Interviewer: The target is a nuclear transport factor 2 family protein from Actinomycetes: MADNMHHDKTAGDDRKEFQALLDDWAAAIVANDADRIASFAEPDWELVTPESGPVPLDRFLDAVRSGNLTHSDMTFDVLSVRRHGALTSVVAHGTNHGQWNGAPFRADEWVTEIFVRRDGRWSCALSALTPNTAGRAADV

The starting antibody Fv, with heavy (H:) and light (L:) chains each numbered sequentially, is: VH: EVQLQESGPSLVKPSQTLSLTCSVTGDSITRDFWSWIRKFPGNKLEYMGYILSPRFAYYHPSLKSRISITRDTSKNQYYLQLNSVTTEDTATYYCASLFSDVWGAGTTVTVSS VL: DIVLTQSPATLSVTPGDSVSLSCRASQSVNKGLHWYQQKSHESPRLLIKYADMLESGIPSRFSGSGSGTDFTLSINSVETEDFGMYFCQQLKKSPYTFGGGTKLEIK

Folding the sequences together gives this model.
């Protein structure tokens, strides 16, 4: 029994898996639920933003908990998933709308996520945002 | 671990510009957002404003015409400038993180002839 | 601006008493409210964040409650080190205004 055509099934399964993971994380962000958002990330997670540089998890969650940062919609389209031993990198196209300090914003960006395997699940260690310059500039 | 220290003059004359420096140690200034808060005689606290990045600062509306908050990432410092001061600007000035979980020791500034 | 009104302005108590301090917001701040203690010649010390989350290192005799416009800081069995000023601050919308304070003093 040899199935030489089975090798690429893992890559397709990975894309579906991380699409579902990012959809669930986006749902938590749109719910503005700080504890649920945090459950997707390592304690030392950072969000690298084009305007402010690295933002640690605690500062991101403070913005959500204070009500200063809210998101009303968020969509990810996973473009690639690449395994690198114990790490997995995910590149997605992301769009969202939200408010910062009562002022609306829109983002259109390339998102890079670095995941680690933690206790039987994927947990994000690093996220980086690259503005999609063909779209609007990100506000935050 | 993060520590904030205010520095600047303790006495400023009316109509002059008050300039204060906040020195940040224990972490990079780019990993948080930073504010200035002052306490008047009589124990009234006023949140003066904050800086997110070189292009994004937010100021109390009553101060907007005369306040500036800036930063210098190479020195790991951020700054308050308050123009055209009056005796009503006499206060203890604090630097603090945006969500006020870390505070400096404070510096008292008297505006007097 | 969101106005925070603290009451009472002064509260005189004996150590061992349990007390509640009030902070009322002019509009809803959801859970975006912090409580601080400030003793003479010190910077403010964060006690309670987001209405009801006890800050690390703060004694469990302190607790916070409320959401929206009405908030309470409770101190169960006041100790001599607890005397001083108490401030609330809203963090929902800039400017992140403070209340006028409550002075907790020994009777």
């Amino acid at each position: 029994m040899a199935d030489n055509m089975h090798h690429d099934k893992t890559a397709g399964d990975d894309r579906k898996e991380f699409q579902a993971l990012l959809d669930d994380w986006a749902a938590a962000i749109v719910a503005n639920d700080a504890d649920r958002i945090a459950s997707f990330a390592e304690p030392d997670w950072e969000l690298v933003t084009p305007e402010s540089g690295p933002v640690p998890l605690d500062r991101f969650l403070d913005a959500v908990r204070s009500g200063n940062l809210t998101h009303s919609d968020m969509t990810f389209d996973v473009l690639s998933v690449r395994r690198h031993g114990a790490l997995t990198s995910v590149v997605a196209h992301g769009t969202n709308h939200g408010q910062w300090n009562g002022a609306p914003f829109r983002a259109d960006e390339w998102v890079t996520e670095i995941f680690v395997r933690r206790d039987g699940r994927w947990s994000c260690a690093l996220s980086a945002l690259t503005p999609n310059t063909a779209g609007r500039a990100a506000d935050v | 671990e993060v520590q904030l220290q205010e520095s600047g003059p303790s006495l400023v004359k009316p109509s002059q510009t008050l300039s204060l420096t906040c020195s940040v140690t224990g972490d990079s200034i780019t990993r948080d957002f930073w504010s200035w808060i002052r306490k008047f005689p009589g124990n009234k606290l006023e949140y003066m404003g904050y800086i997110l990045s070189p292009r994004f600062a937010y100021y109390h509306p009553s101060l907007k015409s005369r306040i500036s908050i800036t930063r210098d990432t190479s020195k790991n410092q951020y700054y308050l400038q308050l123009n055209s001061v009056t005796t009503e600007d006499t206060a203890t000035y604090y630097c603090a993180s945006l969500f006020s979980d870390v505070w400096g020791a404070g510096t008292t500034v008297t505006v007097s002839s | 601006d969101i106005v925070l009104t603290q009451s009472p302005a002064t509260l005189s108590v004996t150590p061992g008493d349990s007390v509640s301090l009030s902070c009322r917001a002019s509009q809803s701040v959801n859970k975006g409210l912090h409580w601080y203690q400030q003793k003479s010649h010190e910077s403010p010390r964060l006690l309670i964040k987001y209405a009801d989350m006890l800050e690390s290192g703060i004694p469990s005799r302190f607790s916070g409650s409320g959401s929206g416009t009405d908030f309470t800081l409770s101190i169960n069995s006041v100790e001599t080190e607890d005397f001083g000023m108490y401030f609330c601050q809203q963090l929902k919308k800039s400017p992140y205004t403070f209340g006028g304070g409550t002075k907790l003093e020994i009777k």

Designer: Every structure and binding change here is a computer prediction, not a measurement.

Interviewer: If the binder carries isoleucine in place of H:Leu52 and threonine in place of L:Tyr96, does binding strengthen?

Designer: No, it is predicted to weaken. H:Leu52 in CDR-H2 rests against the target's Trp100, while L:Tyr96 in CDR-L3 touches and hydrogen-bonds to the target's Asn68. The variant cannot be placed reliably. Isoleucine's branching or threonine's shorter reach could be responsible. The starting design remains the reference, our best so far.

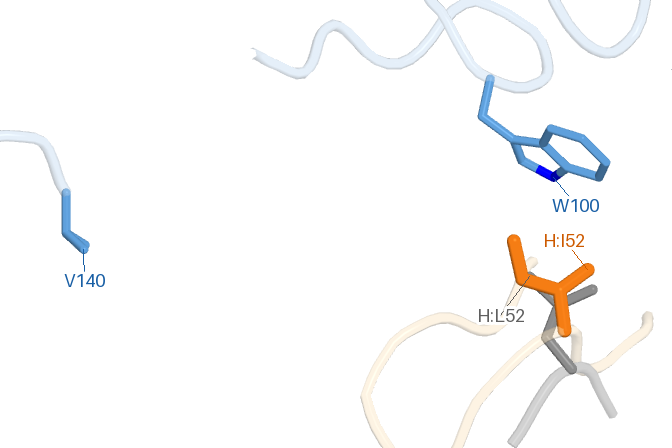
Isoleucine in place of H:Leu52 near Trp100 and Val140, with the old side chain gray, the new one orange and target residues blue. The close-ups each come from a single predicted structure, whose polar contacts are dashed; the text goes by what most predictions agree on, which may be fewer bonds.

Interviewer: With methionine in place of H:Leu52 and serine in place of L:Gly32, does binding go down?

Designer: No, predicted binding goes up, and this becomes the reference. H:Met52 keeps the Trp100 contact and adds a backbone hydrogen bond to the target's Ser52. In CDR-L1, glycine only grazes the target, whereas serine sits against Ser66 and hydrogen-bonds to its backbone. H:Tyr50 and H:Phe56 also settle against Trp100. Either edit, or both, could explain the gain.

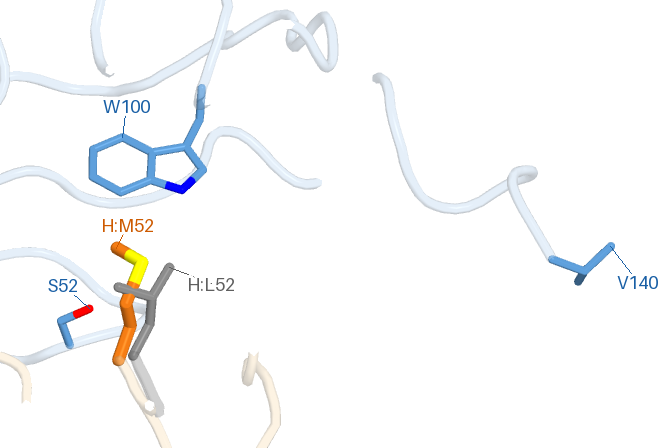
Methionine in place of H:Leu52, with target Ser52, Trp100 and Val140.

Interviewer: Histidine in place of H:Met52: gain, loss or wash?

Designer: A large predicted loss, with no dependable binding arrangement. Methionine is flexible and nonpolar, and a rigid, polar ring probably fits less well beside Trp100. Methionine stays.

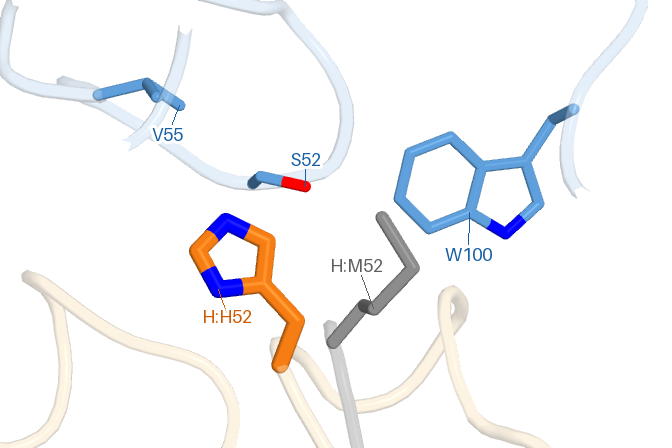
Histidine in place of H:Met52, with target Ser52, Val55 and Trp100.

Interviewer: Is the design with arginine in place of L:Tyr50 stronger or weaker than the reference?

Designer: Much weaker in the model, which cannot settle on a complex. This CDR-L2 tyrosine hydrogen-bonds to both the side chain and backbone of Asp62, and lies against Asp62, Arg65 and Ser66 on a target helix. Arginine might pair with Asp62, but presumably cannot reproduce the ring's fit. We keep tyrosine.

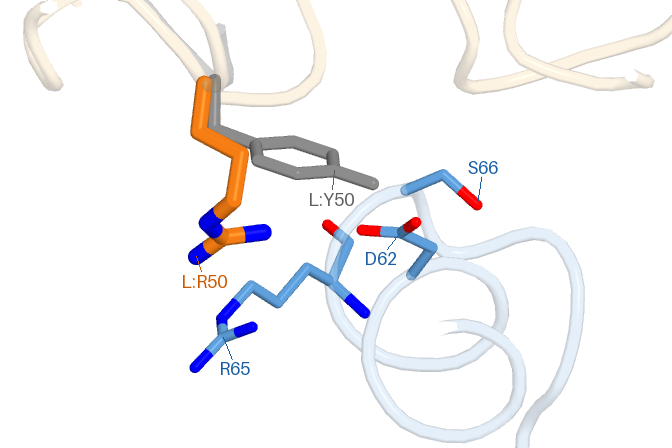
Arginine in place of L:Tyr50, laid onto the earlier pose, with target Asp62, Arg65 and Ser66.

Interviewer: Should threonine in place of H:Phe56 be avoided?

Designer: No, it boosts predicted binding and joins the reference. The CDR-H2 phenylalanine touches Trp100, while threonine makes no lasting target contact. However, H:Tyr58 now meets Trp100, and L:Ser94 loses its hydrogen bond to Asn101. Removing bulk may let the loop sit more comfortably, though the contacts don't establish that.

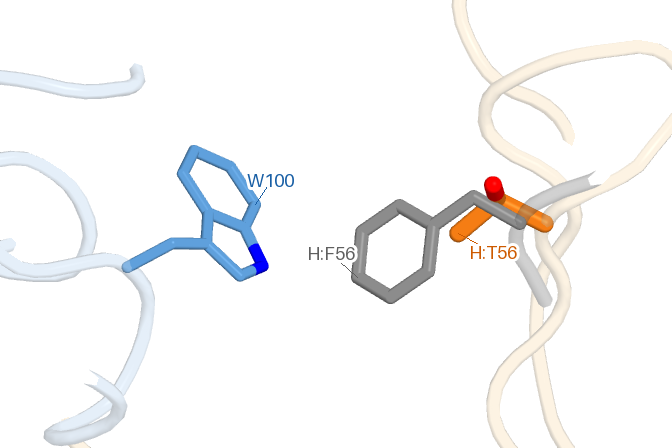
Threonine in place of H:Phe56, with target Trp100.

Interviewer: Would glutamine in place of H:Tyr58, together with valine in place of L:Tyr50, strengthen binding?

Designer: No, predicted binding falls sharply, so neither is kept. The design gives up one ring against Trp100 in CDR-H2 and another against the helix, and has no trustworthy placement. Valine cannot make tyrosine's hydrogen bonds to Asp62, which makes it a suspect, but the edits aren't separated here.

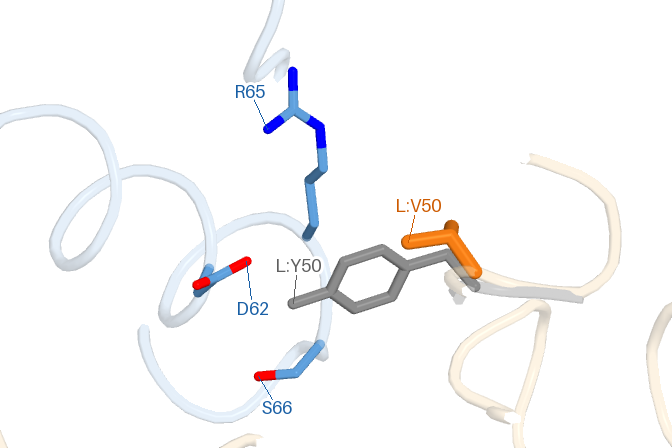
Valine in place of L:Tyr50, laid onto the earlier pose, with target Asp62, Arg65 and Ser66.

Interviewer: Does binding drop with lysine in place of L:Ser32?

Designer: Yes, steeply, according to the prediction, and the binder's position becomes uncertain. Serine fits close against Ser66 and its backbone. Lysine is probably too long for that space, and brings positive charge near Arg65. Serine stays.

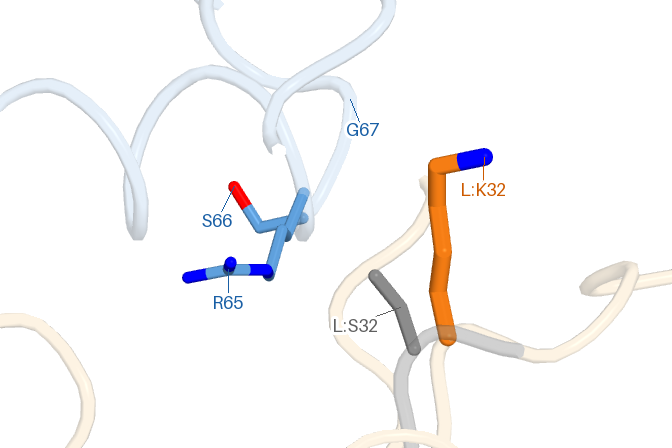
Lysine in place of L:Ser32, with target Arg65, Ser66 and Gly67.

Interviewer: Is threonine in place of L:Ser94 a gain, a loss or a wash?

Designer: A large computed loss, with no convincing complex, so we retain serine. This CDR-L3 residue only brushes Asn101 in the reference, and the contacts don't explain why one extra methyl group costs so much.

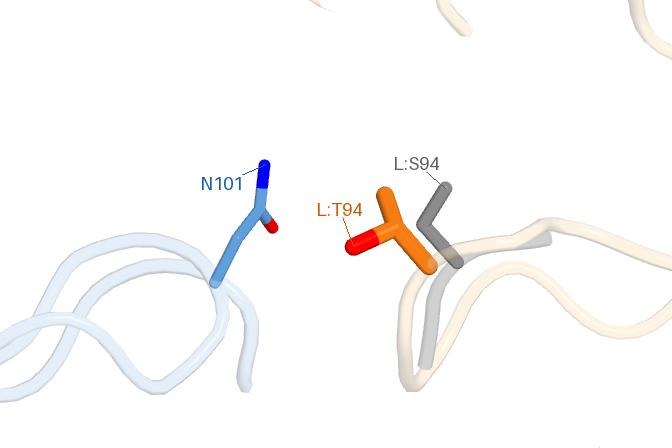
Threonine in place of L:Ser94, with target Asn101.

Interviewer: Does glutamine in place of H:Leu98 make a stronger binder or a weaker one?

Designer: A far weaker one is predicted, and its placement is unresolved. Leucine in CDR-H3 presses against Trp100, and a polar amide is likely a poor substitute against that largely nonpolar ring. The reference stands.

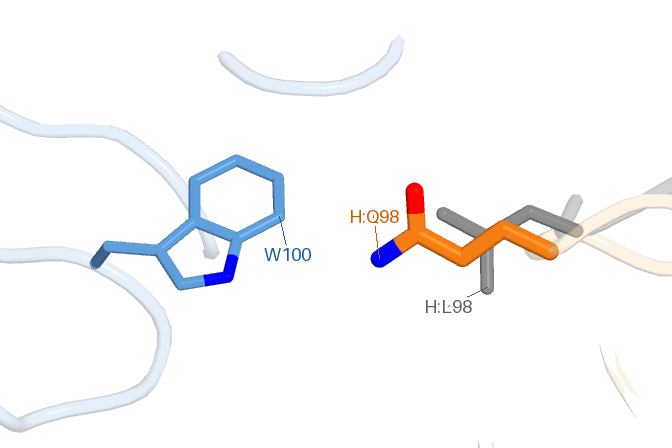
Glutamine in place of H:Leu98, with target Trp100.

Interviewer: Should we avoid leucine in place of H:Thr30 combined with glutamate in place of L:Met53?

Designer: No, modelled binding improves, and both enter the reference. In CDR-H1, threonine hardly reaches Ser52 and Pro54, while leucine rests on Pro54's nonpolar ring. In CDR-L2, methionine just skims Arg65, while glutamate forms a salt bridge with it. Both changes make chemical sense, but their shares are unknown.

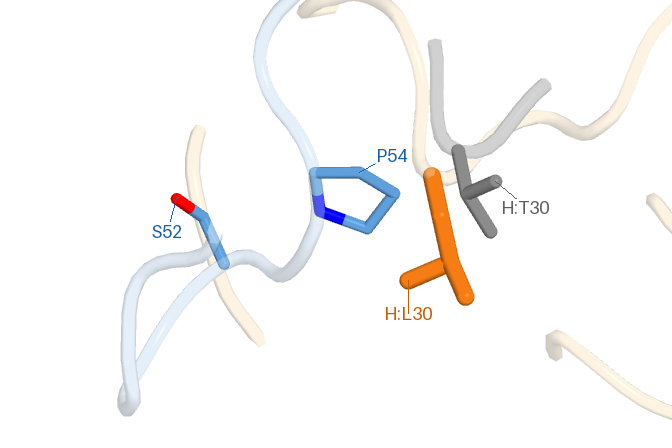
Leucine in place of H:Thr30, with target Ser52 and Pro54.

Interviewer: Would binding get stronger with glutamate in place of H:Arg55?

Designer: No, it is expected to stay about the same. The CDR-H2 arginine forms a salt bridge with Glu51, while glutamate has no consistent partner. That bridge seems to contribute little, perhaps because water competes for both charges. Arginine stays.

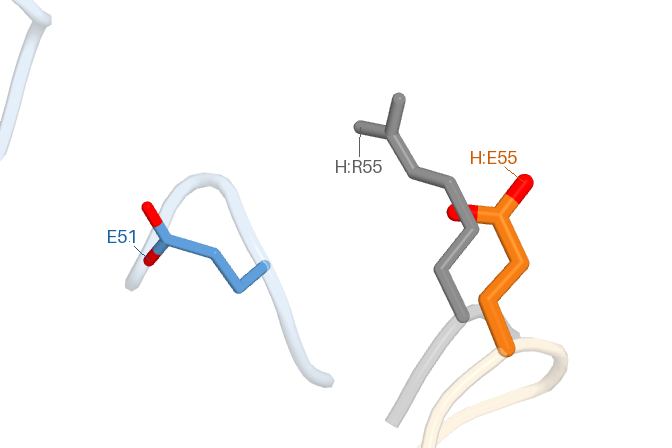
Glutamate in place of H:Arg55, with target Glu51.

Interviewer: After phenylalanine goes in place of L:Leu91, does binding decline?

Designer: No, the prediction stays about level. This CDR-L3 position hydrogen-bonds to Asn68 through its own backbone with either residue, which probably explains the tolerance. The edit isn't carried forward.

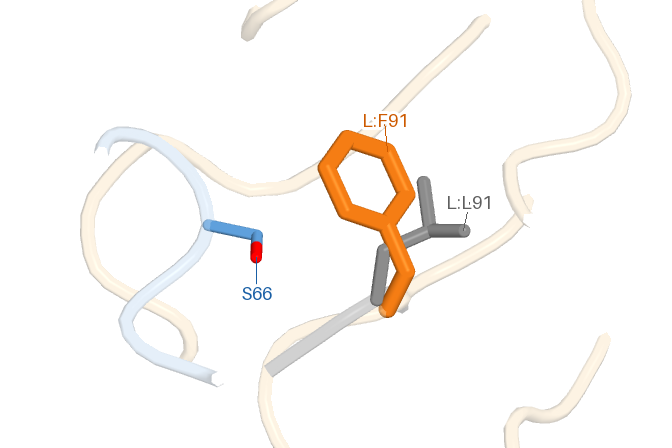
Phenylalanine in place of L:Leu91, with target Ser66.

Interviewer: And lysine in place of H:Tyr58: gain, loss or wash?

Designer: A predicted wash, so tyrosine remains. Lysine gives up the Trp100 contact, while H:Phe33 picks up one with Val55. This ring appears dispensable, which points toward the L:Tyr50 edit as the main trouble in the earlier glutamine and valine design.

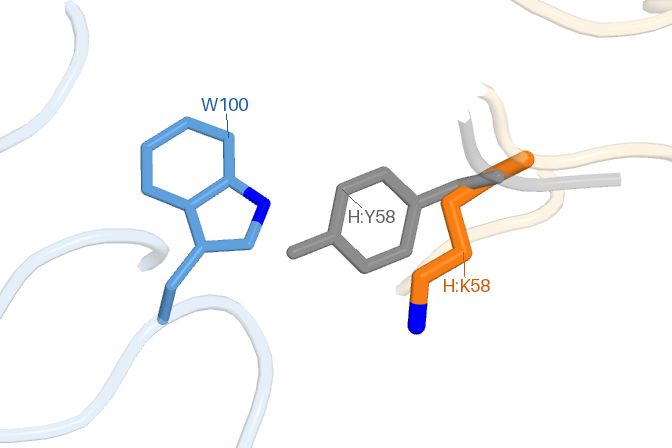
Lysine in place of H:Tyr58, with target Trp100.

Interviewer: Is glutamine in place of L:Tyr50 stronger or weaker than the reference?

Designer: Far weaker in the prediction, with no reliable placement, and it is set aside. Glutamine can hydrogen-bond, but like arginine and valine it lacks an aromatic ring. The site likely needs a flat surface against Arg65 and Ser66 together with a hydroxyl reaching Asp62.

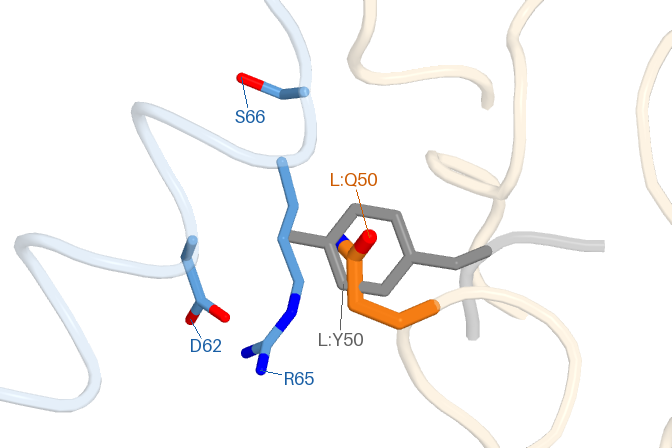
Glutamine in place of L:Tyr50, laid onto the earlier pose, with target Asp62, Arg65 and Ser66.

Interviewer: Which design comes out best overall?

Designer: The one carrying H:Leu30, H:Met52, H:Thr56, L:Ser32 and L:Glu53. Its predicted binding is far better than the start's, with moderate confidence in the interface. Its sequence is: VH: EVQLQESGPSLVKPSQTLSLTCSVTGDSILRDFWSWIRKFPGNKLEYMGYIMSPRTAYYHPSLKSRISITRDTSKNQYYLQLNSVTTEDTATYYCASLFSDVWGAGTTVTVSS VL: DIVLTQSPATLSVTPGDSVSLSCRASQSVNKSLHWYQQKSHESPRLLIKYADELESGIPSRFSGSGSGTDFTLSINSVETEDFGMYFCQQLKKSPYTFGGGTKLEIK

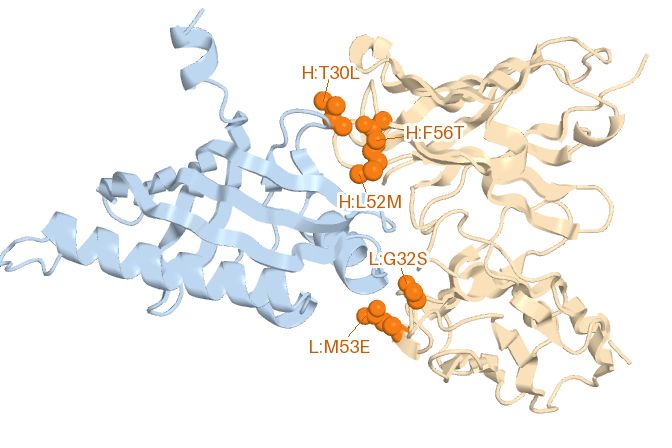
The whole final complex, with the target pale blue, the binder pale orange and side chains that differ from the start as orange spheres.

Interviewer: What does this target want from a binder?

Designer: The predictions favor two main contact areas. Around the target's Trp100, they favor nonpolar side chains at H:Met52 and H:Leu98, with the smaller threonine at nearby H:56. Along the helix bearing Asp62, Arg65 and Ser66, they favor tyrosine at L:50 and a small serine at L:32. Glutamate at L:53 facing Arg65 and leucine at H:30 facing Pro54 are favored as a pair.

Other modelled contacts persist but are never tested alone: H:Arg31 pairs with Glu46, H:Asp32 and H:Asp101 pair with Arg59, H:Phe99 lies along the helix, and L:Tyr96 hydrogen-bonds to Asn68. Positions H:55, H:58 and L:91 each tolerate the single edit tried.

The predictions argue against replacing L:Tyr50, putting polar histidine at H:52 or glutamine at H:98, and enlarging L:Ser32 to lysine or L:Ser94 to threonine.